Q: The target is 4-carboxymuconolactone decarboxylase from Micromonospora: MTTEPTGTPEAGQSRLDRGRRAFNEIYGPGAADVFLQRRSGLGADLARFGLEFNFGDVNSRPGLDLARREIATLAVLIGMGGADPQIAGHTKAALRVGLTPAEIVEVVIHCVQFVGFPRAINALAVVRAALADAGVDVDDPDPPAPPLPEGN

The starting design is a minibinder of 92 residues: GKMVLLNPKIKFLGLHVKELVAPNRAILKFGDAEVEVEVLSLNRFTIRPLSEGAEVKLRGVRRVGDRISIRMLVFDKDGDFKYAKLKFKRID

Where does it sit?

A: Its strands lie against the target's helical residues Lys92, Leu95, Arg96, Pro101, Asp133 and Ala134, and along a loop carrying Asp137, Asp140, Asp142 and Pro143. All structures and outcomes here come from computation, with nothing measured.

Q: How does the first trial, L13Y/Y83L, fare?

A: Binder Leu13 rests on target Asp133, while binder Tyr83 lies against target Pro101 and Val136 and pairs backbones with Ala134. The variant ranks far lower than the start, which remains the template, meaning the best design so far. No reliable pose emerges. Losing the tyrosine ring may matter, but the two substitutions cannot be separated here.

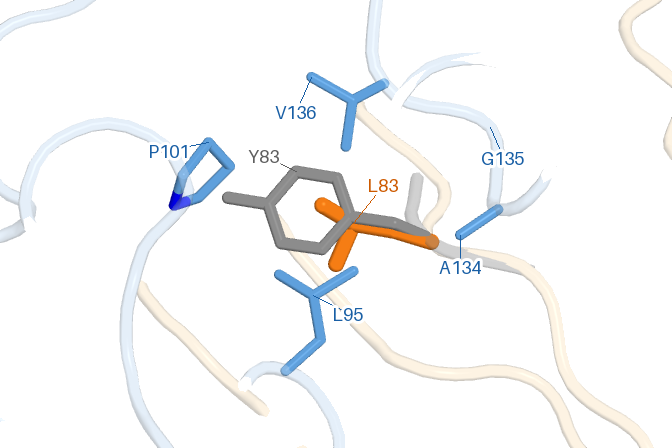
Y83L is shown near target Pro101, Ala134 and Val136, with the old side chain gray, the new one orange and target residues blue. These views use one predicted model apiece and draw its polar contacts as dashes; the text follows the consensus of the predictions, so the two can differ.

Q: What about L73V?

A: Leu73, on a binder strand, touches target Arg96. Valine ranks lower, and its placement is too uncertain to read contacts from. The shorter side chain may fail to reach the arginine.

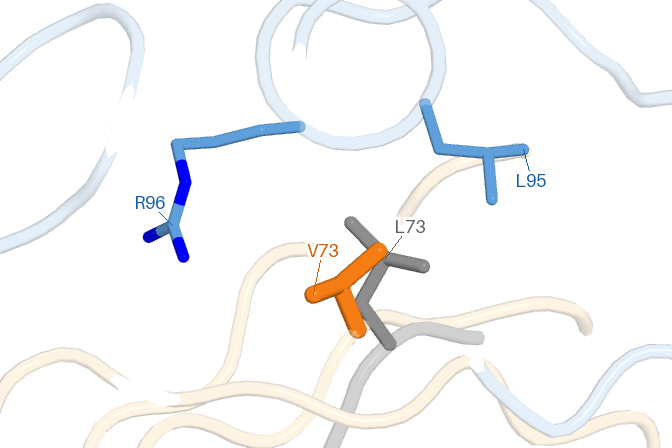
L73V is shown with target Leu95 and Arg96.

Q: And F81H?

A: Binder Phe81 extends from a strand onto target Lys92, Leu95 and Arg96. With histidine the design ranks far lower and has no dependable pose. Leucine and the hydrocarbon stems of lysine and arginine make a greasy surface, which probably suits a smaller, polar ring poorly.

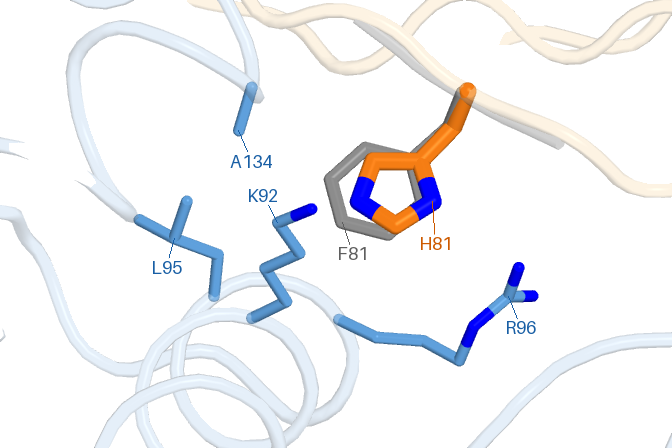
F81H is laid onto the earlier design's pose, beside target Lys92, Leu95 and Arg96.

Q: What happens with R59Y/F75W?

A: Both are strand positions. Binder Arg59 hydrogen-bonds to the backbone of target Leu95 and Arg96 and touches Gly98, while binder Phe75 leans on target Arg96. The pair ranks lower, without a trustworthy pose. Tyrosine may not replace arginine's bonds to the backbone, or tryptophan may be too bulky; either could be responsible.

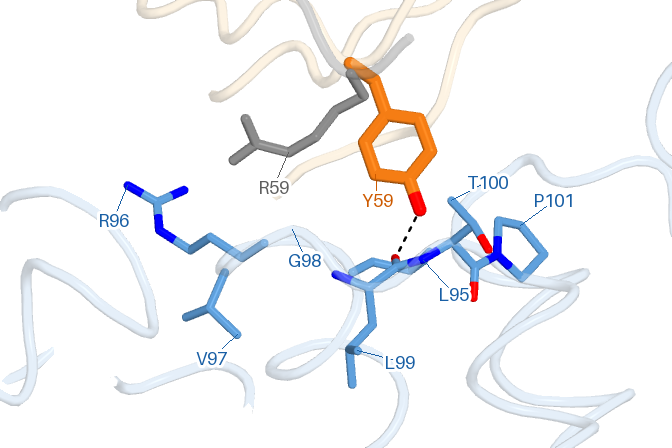
R59Y is shown with target Leu95, Arg96 and Gly98.

Q: What does F12R do?

A: Phe12, in a binder loop, lies against target Gly135 and Asp137. This variant ranks higher and becomes the template. Arg12 keeps both contacts and adds a salt bridge to Asp137, so a positive charge seems a better partner for that acid than a nonpolar ring.

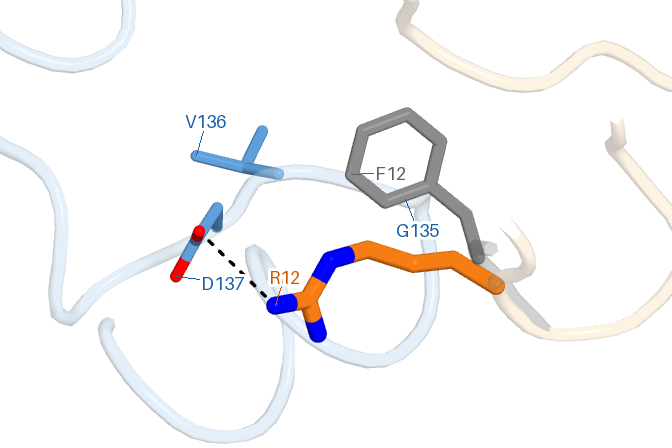
F12R is shown with target Gly135, Val136 and Asp137.

Q: How about D80P?

A: Binder Asp80 only grazes target Arg96. Proline ranks lower and makes no consistent contact with the target. It lacks a backbone NH and restricts the chain's shape, so it plausibly distorts the binder strand that also carries Phe81 and Tyr83.

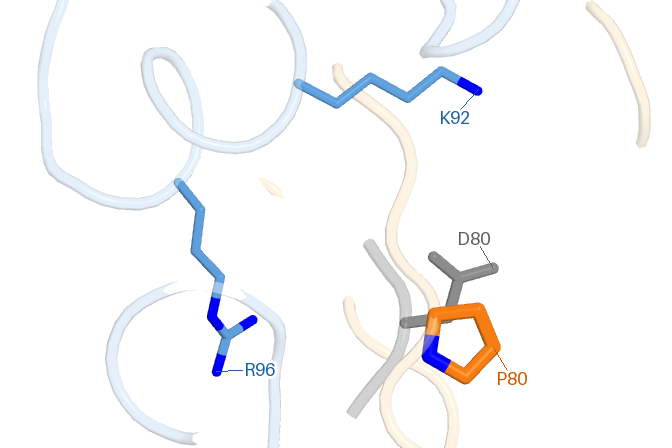
D80P is shown with target Lys92 and Arg96.

Q: How does F81Y compare?

A: The template's Phe81 sits on target Lys92, Leu95 and Arg96. Adding a hydroxyl ranks the design lower. Tyr81 hydrogen-bonds to the backbone of target Lys92 and touches Leu95, Arg96 and Ala134, so the contacts alone do not explain the drop. Together with the histidine result, it suggests that this patch prefers a wholly nonpolar ring.

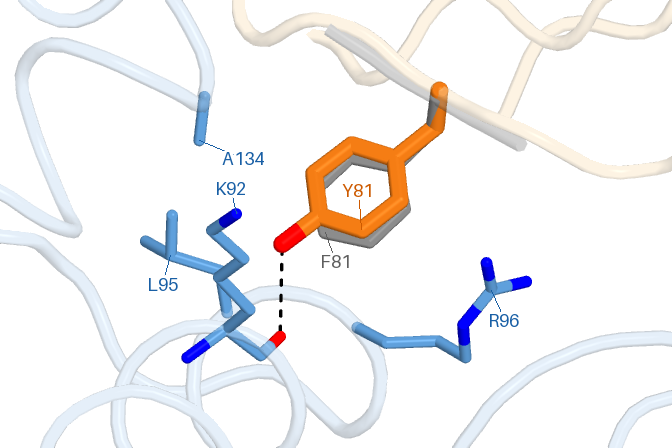
F81Y is shown with target Lys92, Leu95, Arg96 and Ala134.

Q: And Y83S?

A: Binder Tyr83 covers target Pro101 and Val136 and shares a backbone hydrogen bond with Ala134. The serine variant ranks lower. The backbone bond survives, but the side-chain packing goes, and binder Arg71 now touches target Pro101. The ring apparently supplies something that backbone pairing cannot.

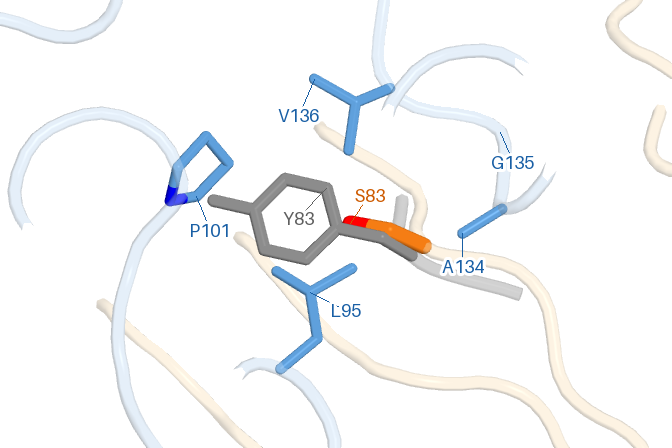
Y83S is shown with target Pro101, Ala134 and Val136.

Q: What comes of K82R, on the same strand?

A: Binder Lys82 hydrogen-bonds to the backbone of target Asp133 and rests on Ala134. The ranking is about level, so the template keeps lysine. Arg82 merely brushes target Asp133, Ala134 and Gly135, while binder Arg12 trades its contact with target Gly135 for a hydrogen bond to the Val136 backbone. The gains and losses may roughly cancel.

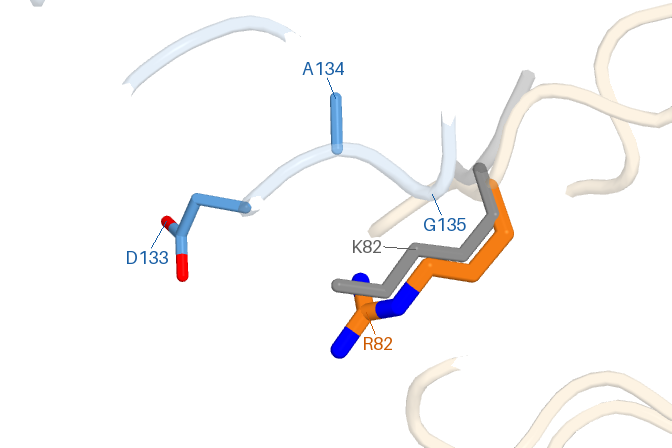
K82R is shown with target Asp133, Ala134 and Gly135.

Q: What about L13G?

A: Leu13, in the binder loop, contacts target Asp133. Glycine ranks higher and is carried forward. It only skims target Ala132 and Asp133, so new contacts hardly explain the gain. Perhaps removing a greasy side chain beside an acid helps, or a more flexible loop lets binder Arg12 settle.

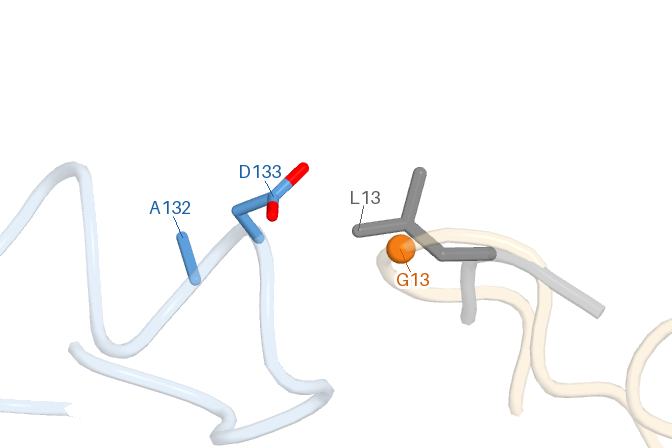
L13G is shown with target Ala132 and Asp133.

Q: Where does R71E land?

A: Arg71, on a binder strand, forms a salt bridge with target Asp142. Reversing the charge leaves the rank essentially unchanged, and the template stays. Glu71 touches target Ala145 and hydrogen-bonds to its backbone, while binder Lys87 picks up a bridge to target Asp142, which may compensate. Elsewhere, binder Leu73 leaves target Arg96, and target Lys92 loses both its contact with binder Phe81 and a salt bridge that binder Asp80 makes in this template.

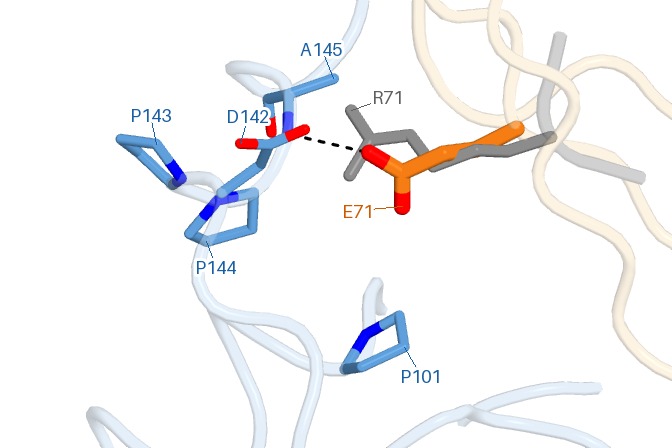
R71E is shown with target Asp142, Pro143 and Ala145.

Q: And the pair G31N/R71N?

A: Gly31, in a binder loop, has no lasting contact with the target, and binder Arg71 bridges to target Asp142. Together the substitutions rank higher, and both enter the template. Asn31 makes no steady contact either, while Asn71 hydrogen-bonds to target Asp142. Binder Lys85 gains a bond to the backbone of target Asp140, and binder Leu73 comes off target Arg96. A compact, neutral amide at 71 may give Lys85 room to engage the acidic loop, but neither substitution is tested alone.

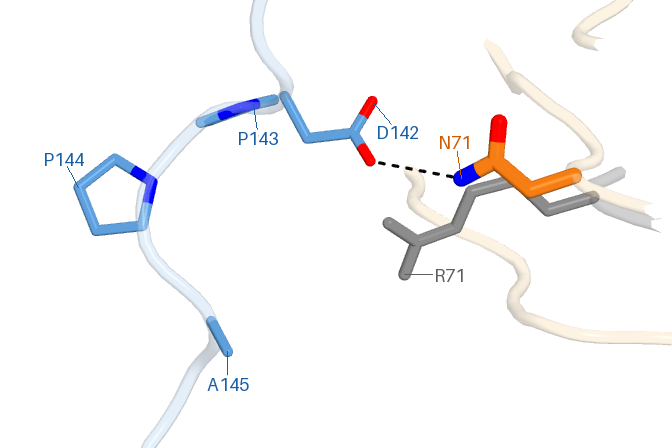
R71N is shown with target Asp142, Pro143 and Ala145.

Q: What is the effect of R62Y?

A: From its strand, binder Arg62 touches target Asp142, Pro143 and Ala145 and hydrogen-bonds to the Pro143 backbone. Tyrosine ranks higher, giving a new template. Tyr62 lies against target Asp142 and Pro143, and binder Val64 now meets that proline too. Aromatic rings stack well on proline, which may outweigh the lost hydrogen bond.

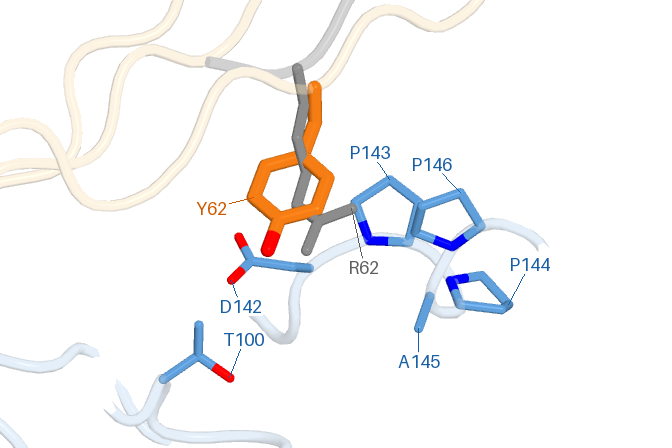
R62Y is shown with target Asp142, Pro143 and Ala145.

Q: How does K85F fare?

A: Binder Lys85, a strand residue, forms salt bridges with target Asp140 and Asp142 and bonds to the Asp140 backbone. This trial ranks far lower. Phe85 touches target Asp142 and Pro143 but makes none of those polar links. Binder Tyr62 and Asn71 also lose their contacts with target Asp142, as binder Val64 does with target Pro143. The lysine probably holds the acidic loop where its neighbors can reach it.

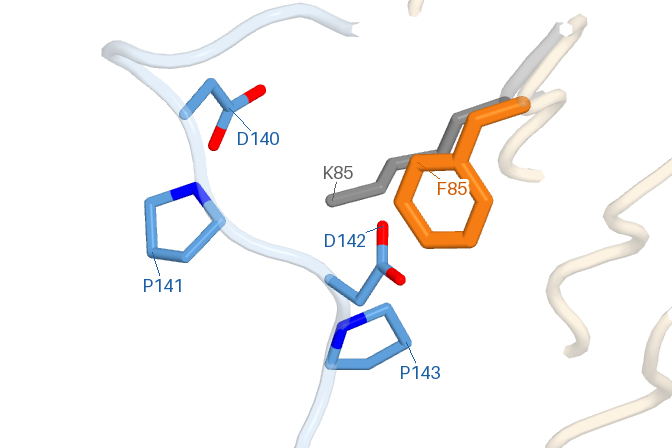
K85F is shown with target Asp140, Asp142 and Pro143.

Q: And K87E?

A: Further along that strand, binder Lys87 makes a salt bridge with target Asp140. The design ranks lower with glutamate, which puts a negative charge close to the same aspartate. Attraction most likely gives way to repulsion.

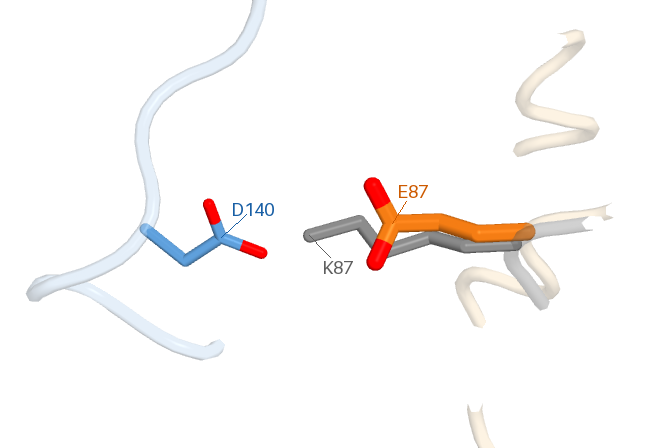
K87E is shown with target Asp140.

Q: Which design is best overall?

A: The template carrying F12R/L13G/G31N/R62Y/R71N ranks far higher than the start, and its interface is predicted with confidence.

Its sequence is: GKMVLLNPKIKRGGLHVKELVAPNRAILKFNDAEVEVEVLSLNRFTIRPLSEGAEVKLRGVYRVGDRISINMLVFDKDGDFKYAKLKFKRID

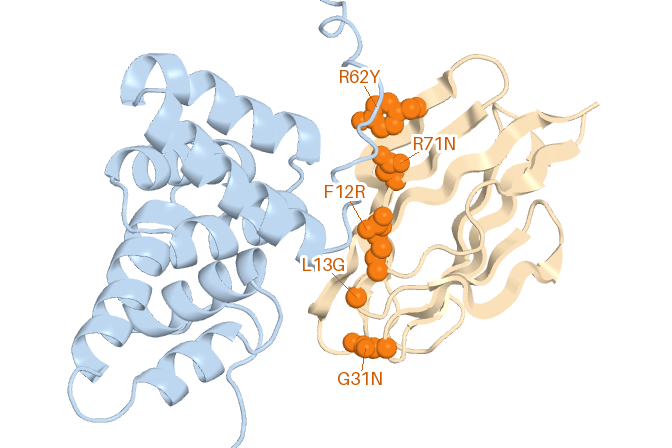
The whole final complex is shown with the target pale blue, the binder pale orange and the side chains that differ from the start as orange spheres.

Q: So what does this target want from a binder?

A: Along the target's acidic loop, the predictions favor well-placed positive charges: binder Arg12 facing target Asp137, binder Lys85 reaching target Asp140 and Asp142, and binder Lys87 beside target Asp140. Binder position 71 need not be positive, and the best design has asparagine there, introduced alongside Asn31. Tyrosine is favored at binder position 62, against target Pro143, and glycine over leucine at binder position 13.

Against the helices, they favor binder Phe81 on target Lys92, Leu95 and Arg96, and binder Tyr83 across target Pro101 and nearby Val136. Binder Arg59, Gly79, Lys82 and Tyr83 also hydrogen-bond to the target in the best design.

The binder changes they disfavor are polar rings at 81, serine at 83, proline at 80, and removing or reversing the charges at 85 and 87. Valine at 73 also ranks lower in the starting design, although Leu73 no longer rests on the target in the final one.